The target is a phage tail assembly protein from unclassified Anaerocolumna.

Target sequence: MNEKEMTTTETVTKVHVIQFKAPYLFECMEYKEIDLSGLDDLSTDDLLTAENMYLKTGGTSINPETTLLYSLILAHIASDKPFEFFGKLPAKEAMKIKKEVYRFFYGRV

Starting binder: GLSEAQRYDIQLEFIREMLLVYLDDEDYDEAREMIDYFLEHEDDPDFRNNRYFDDVERLVQQVEAALAAR

Modelled complex:
Amino acid sequence: MNEKEMTTTETVTKVHVIQFKAPYLFECMEYKEIDLSGLDDLSTDDLLTAENMYLKTGGTSINPETTLLYSLILAHIASDKPFEFFGKLPAKEAMKIKKEVYRFFYGRV
Amino acid sequence: GLSEAQRYDIQLEFIREMLLVYLDDEDYDEAREMIDYFLEHEDDPDFRNNRYFDDVERLVQQVEAALAAR
Repeated sequence: MNEKEMTTTETVTKVHVIQFKAPYLFECMEYKEIDLSGLDDLSTDDLLTAENMYLKTGGTSINPETTLLYSLILAHIASDKPFEFFGKLPAKEAMKIKKEVYRFFYGRV
Repeated sequence: GLSEAQRYDIQLEFIREMLLVYLDDEDYDEAREMIDYFLEHEDDPDFRNNRYFDDVERLVQQVEAALAAR
């Protein structure tokens, strides 16, 4: 049983779970949250994969981690959600994901 | 790597974006972490000289005023 191991720190600290303000419907399923705890386990290969996807999808920033596109790519890699999951998120929920990725690279905001 | 000034530039631009979202949604609790970060660095000359500093300071004051009015 390993479904929520990453959220078992019992406190809200150190947990990369984003609560959506309203349920998000994707492929006939409702999601109230997304767990980005996989950010703590990213490998060098994961980061290279993210960079390649960023470039292939039209990314042009020299600091990809400051962009929404790169942030959603990393969320895809870190969360087991297909990249298409992120394409219809309300913009404000996507900005919360951007914040978590930003924090991963820069520490506190 | 990025220099400290470049990091402040990226961070303050991002904080400005997020504070605008939080103010529009009245999600003041979500803004707390960013306000704390701003207040921790506001006396650093490189932070104060950043082009986004004045905008973020104004937005922080707006959130603080909204909290005081509740």

All structures and effects on binding here are predicted by computer, not measured.

What does R7H+V21F do in the binder's first helix, when the starting design has no reliable pose to assign contacts from? The variant is predicted to stabilize the complex and becomes the best design so far. H7 rests against target Y106, and F21 against target A91, K92 and M95. Both rings plausibly supply packing surface, though their contributions cannot be separated.

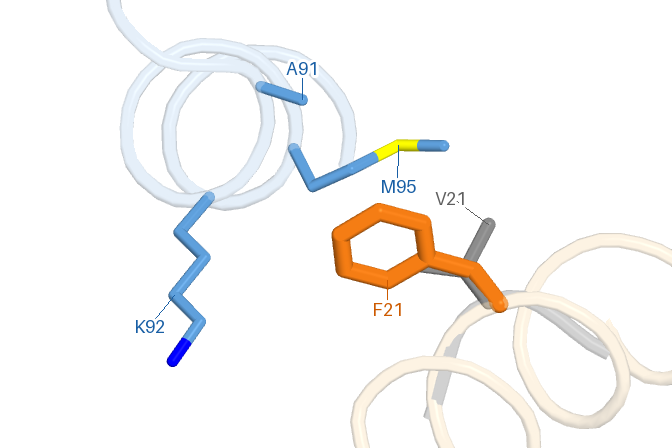
V21F beside target A91, K92 and M95, with the old binder overlaid on the new pose, the old side chain gray, the new orange and target residues blue. The close-ups each come from a single predicted structure, whose polar contacts are dashed; the text follows the consensus of the predictions, so the two can differ.

How does F14L+M34N fare, given that F14 touches target K98, Y102 and V109, while M34 packs against V109 and shares a backbone hydrogen bond with it? The predicted effect is negative, and the edits are dropped. No reliable pose remains, perhaps because a smaller residue and a polar one cover V109 poorly.

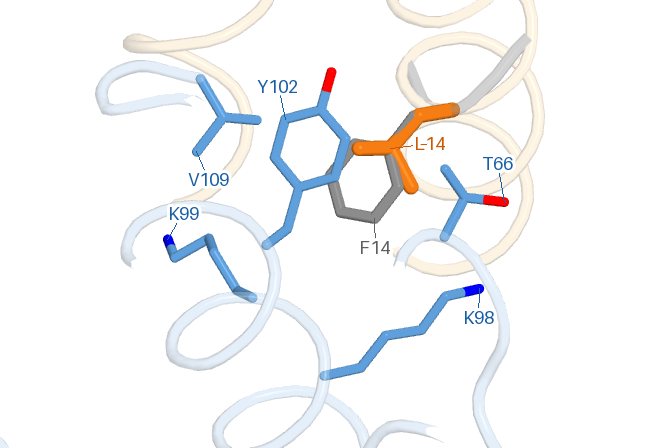
F14L overlaid on the earlier pose, near target K98, Y102 and V109.

What happens with E33T, where the second-helix glutamate only grazes target R103 and V109? It is predicted to stabilize the complex greatly, and is kept. T33 hydrogen-bonds to R103 and to the backbone of V109. Its short, branched side chain probably holds a hydroxyl just where the target's tail can use it.

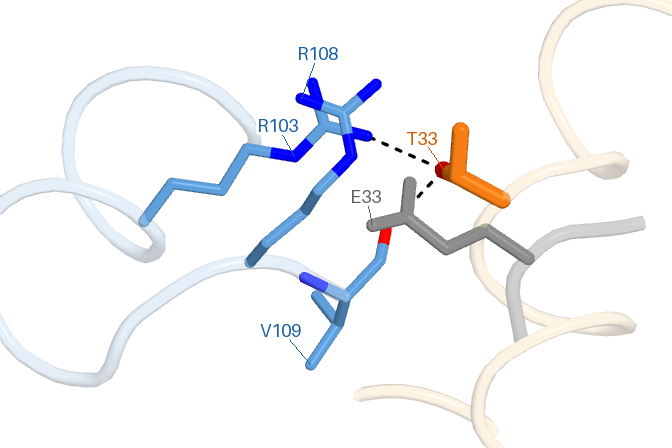
E33T with target R103, R108 and V109.

What of Q11A+E17D, when Q11 packs against and hydrogen-bonds to target Y102, and E17 forms a salt bridge with target K98? The predicted effect is positive, and both edits carry forward. A11 has a backbone hydrogen bond with Y102, while D17 has no lasting contact. These contacts do not explain the gain, but the old side-chain interactions appear dispensable.

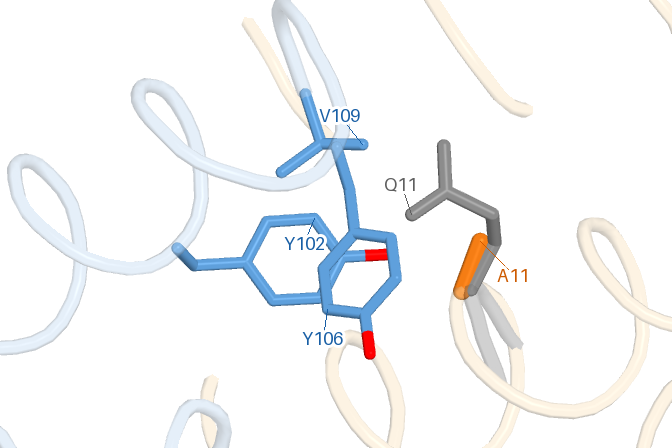
Q11A with target Y102, Y106 and V109.

How does the complex take I15M+T33V, with I15 lying against target V109 and T33 bonded to target R103 and V109? The pair is predicted to destabilize it severely and is discarded. The binder has no dependable placement. Valine has threonine's shape without its hydroxyl, so lost hydrogen bonding is a likely cause, though two positions changed.

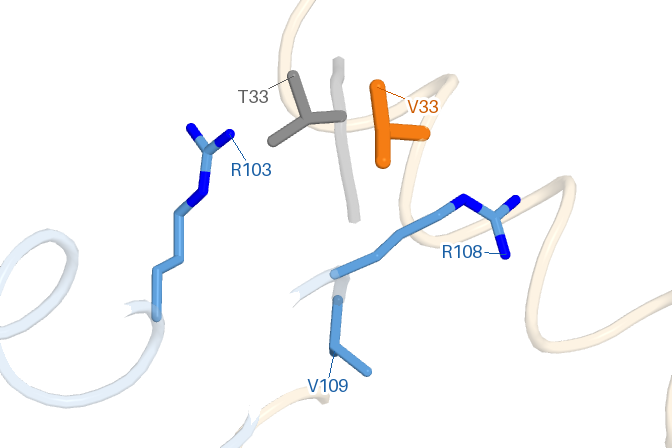
T33V with target R103, R108 and V109.

Does D9E matter, at a first-helix position with no steady hold on the target? The predicted effect is neutral, so D9 stays. E9 also finds no partner, which probably explains the indifference. Elsewhere, F21 picks up target K92 and A11 loses its bond to target Y102.

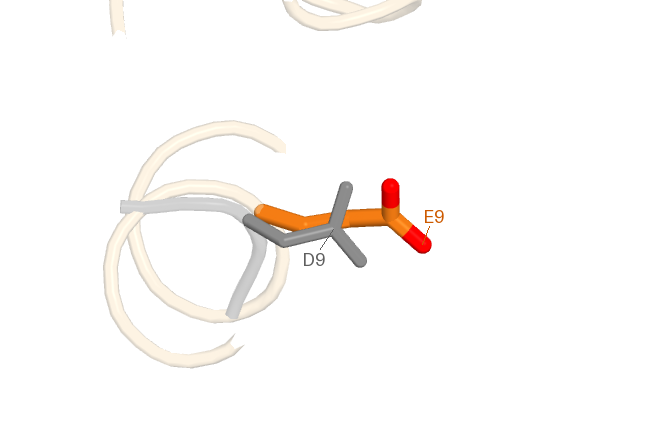
D9E, with no target residue close enough to draw.

What does I15E+T33S bring, replacing an isoleucine that touches target V109 and the threonine bonded to target R103 and V109? It is predicted to destabilize the complex and is set aside. E15 still meets V109, but S33 only brushes it and target K99, and binder Y22 and E30 lose hydrogen bonds to K99. Serine may need the missing methyl to position its hydroxyl, and a charge may sit poorly beside valine.

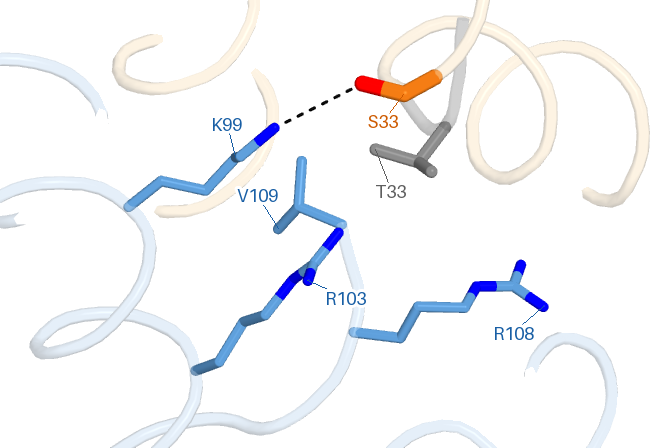
T33S with target K99, R103, R108 and V109.

What follows from L2E+F14D, where loop residue L2 skims target Y106 and F14 packs against target T66, K98, Y102 and V109? The predicted effect is strongly negative, and neither edit survives. No convincing pose emerges. As with the earlier leucine, losing the ring at 14 is a plausible cause, since aspartate cannot cover that broad surface.

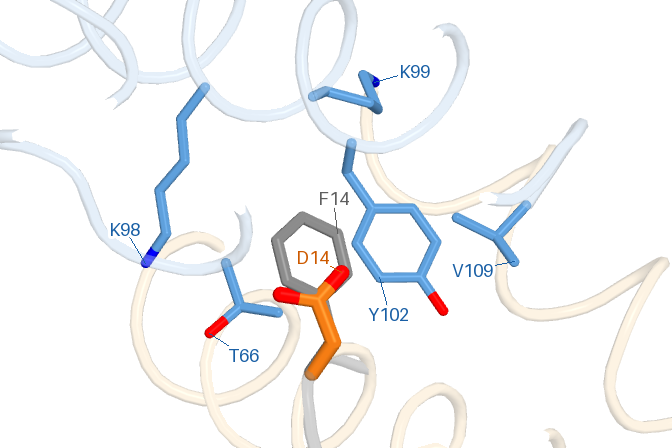
F14D overlaid on the earlier pose, near target T66, K98, Y102 and V109.

What about F21M+E30P, when F21 lies on target A91 and M95, and E30 touches target K96 and holds K99 by a salt bridge and a backbone hydrogen bond? This variant is predicted to destabilize the complex sharply and is left behind. Its placement is uncertain. Proline removes the charge and may distort the second helix, while methionine lacks the ring's flat face; either could be responsible.

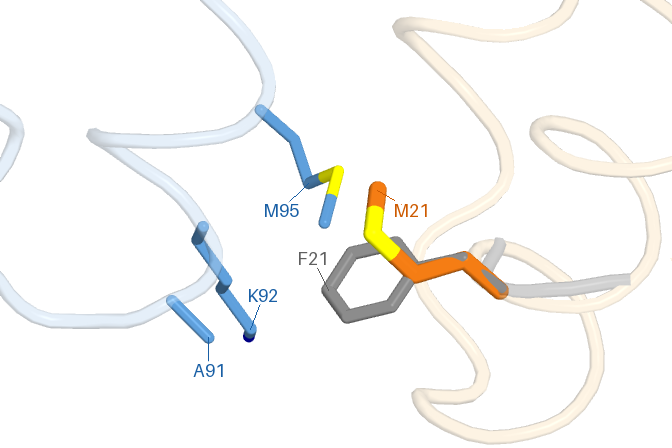
F21M overlaid on the earlier pose, near target A91, K92 and M95.

Where does I15M+D25E lead, given that I15 touches target V109 and D25 packs against target K92 and forms a salt bridge with it? The predicted effect is positive, making this the best design so far. M15 keeps V109, and E25 packs against K92 without the salt bridge. Binder F21 and D27 also meet K92, while A11 loses its bond to target Y102. Fuller packing around the lysine may help. Methionine's acceptability here also points to T33V as the earlier problem.

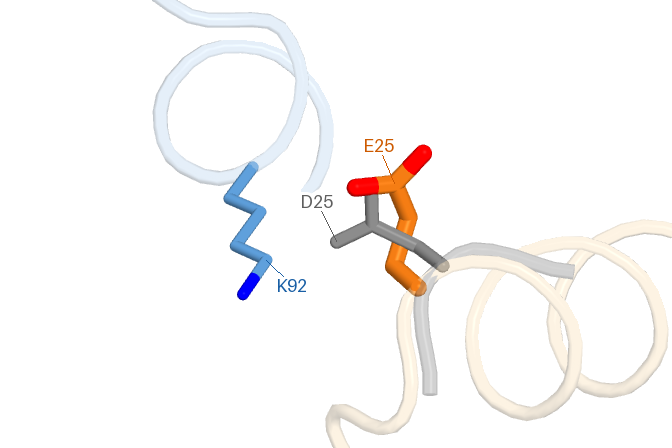
D25E with target K92.

How does T33E+M34F do, now that T33 leans on target R108 and bonds to the V109 backbone, and M34 touches target K99 and V109? The model predicts that it destabilizes the complex, so it is not kept. F34 retains both partners, E33 forms salt bridges with target K99 and R103, and binder E40 pairs with R108. Yet the V109 backbone bond disappears, as does binder Y22's bond to K99, suggesting that charge pairs cannot replace that fit.

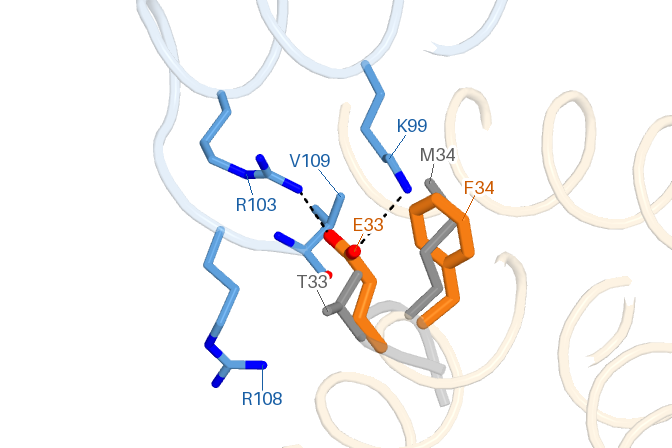
T33E+M34F with target K99, R103, R108 and V109.

What comes of E30D+M34Y, with E30 engaging target K96 and K99, and M34 lying against target K99 and V109? A large negative effect is predicted, and the design stays as it was. D30 has no steady contact, Y34 keeps only V109, and binder Y22 and T33 lose their hydrogen bonds, despite new first-helix contacts with target N63 and Y102. Aspartate may be too short, or tyrosine too bulky.

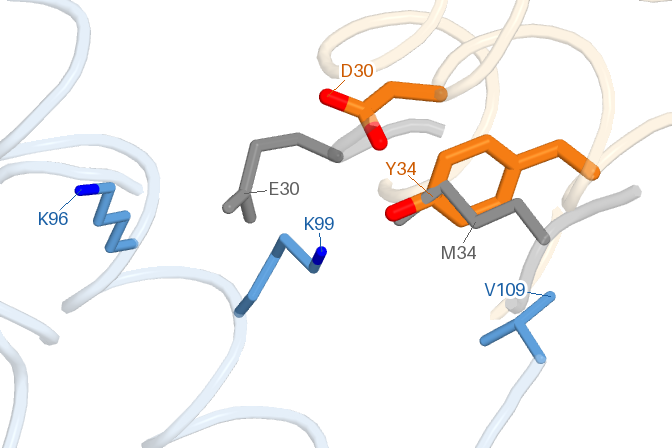
E30D+M34Y with target K96, K99 and V109.

What do the loop edits L2H+D27N do, where L2 rests on target Y106 and D27 on target K92? They are predicted to destabilize the complex markedly and are dropped. The pose becomes unreliable. One edit removes a greasy contact and the other a negative charge beside lysine, and either loss might matter.

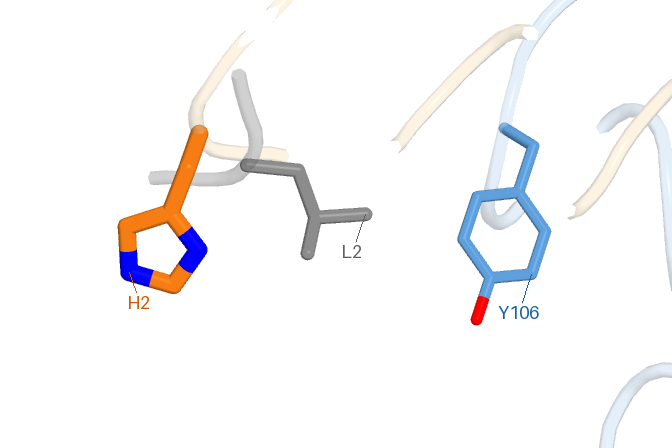
L2H overlaid on the earlier pose, near target Y106.

And T33E+M34Y, which changes T33 beside target R108 and V109, and M34 beside target K99 and V109? The predicted effect is heavily negative, so neither edit is taken. E33 forms a salt bridge with K99, Y34 touches only V109, and Y22 again loses its bond to K99. This differs from T33E+M34F by one hydroxyl, suggesting that tyrosine suits the site even less than phenylalanine.

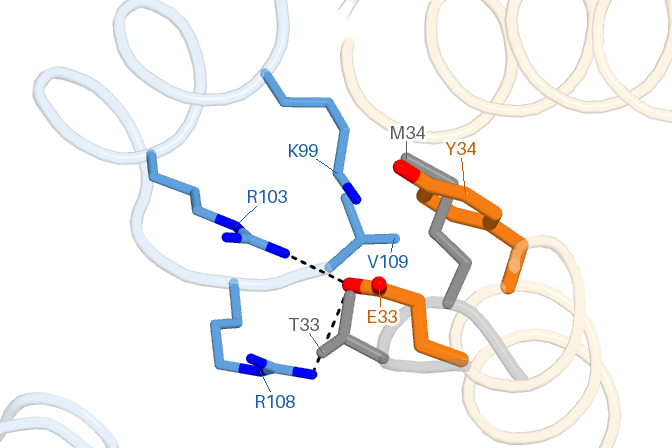
T33E+M34Y with target K99, R103, R108 and V109.

What does F21A do alone, at the ring that spans target A91, K92 and M95? It is predicted to destabilize the complex substantially, and F21 remains. A21 reaches only M95, and binder Y22 loses its bond to target K99. New polar contacts elsewhere do not compensate. This single edit is the clearest evidence that the ring's broad packing matters.

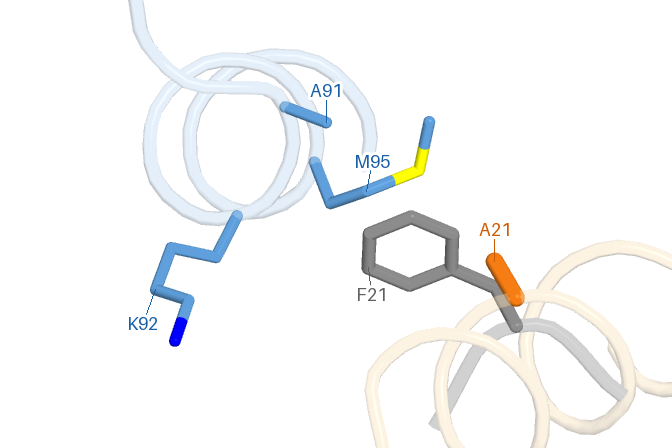
F21A with target A91, K92 and M95.

How does E30D+T33E turn out, when E30 holds target K96 and K99, and T33 meets target R108 and V109? The predicted effect is strongly negative, and the variant is discarded. D30 scarcely reaches K99, while E33 forms salt bridges with target K99, R103 and R108. Binder L2 loses target Y106, and Y22 loses K99. Side-chain length and placement seem to count for more than added charge pairs.

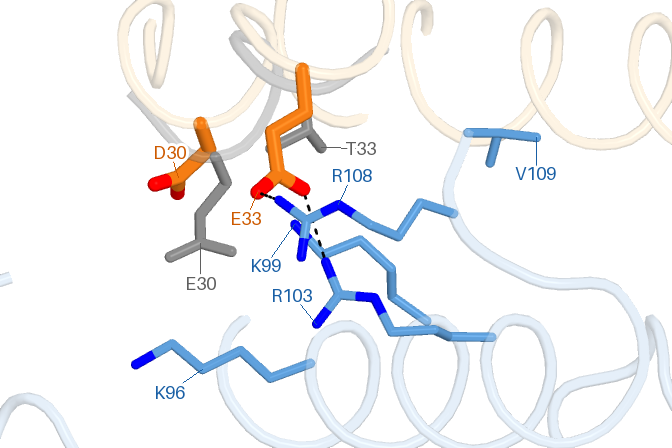
E30D+T33E with target K96, K99, R103, R108 and V109.

The best design overall carries R7H+Q11A+I15M+E17D+V21F+D25E+E33T and is predicted to form a far more stable complex than the starting binder.

Final binder: GLSEAQHYDIALEFMRDMLLFYLDEEDYDEARTMIDYFLEHEDDPDFRNNRYFDDVERLVQQVEAALAAR

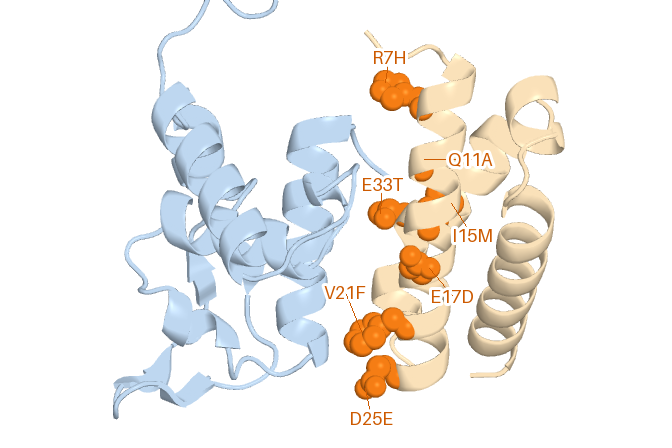
The final complex, with the target pale blue, the binder pale orange and side chains that differ from the start as orange spheres.

So what does this target want? The predictions favor phenylalanine at binder position 21, over target A91, K92 and M95, and threonine at 33, bonded to the backbone of target V109. Single edits support both. Paired edits suggest keeping an aromatic ring at 14 against target K98 and Y102, glutamate's reach at 30 toward target K99, and flexible methionine at 34. In the final model, binder M15 and Y37 also cover target V109, M18 meets target M95 and K98, and Y22 bonds to K99. Binder L2, H7 and I10 surround target Y106, while E25 and D27 flank target K92.

The predictions disfavor shrinking the rings at 14 and 21, shortening E30 or making it proline, placing bulky aromatics at 34, and trading T33's hydrogen bond for extra salt bridges.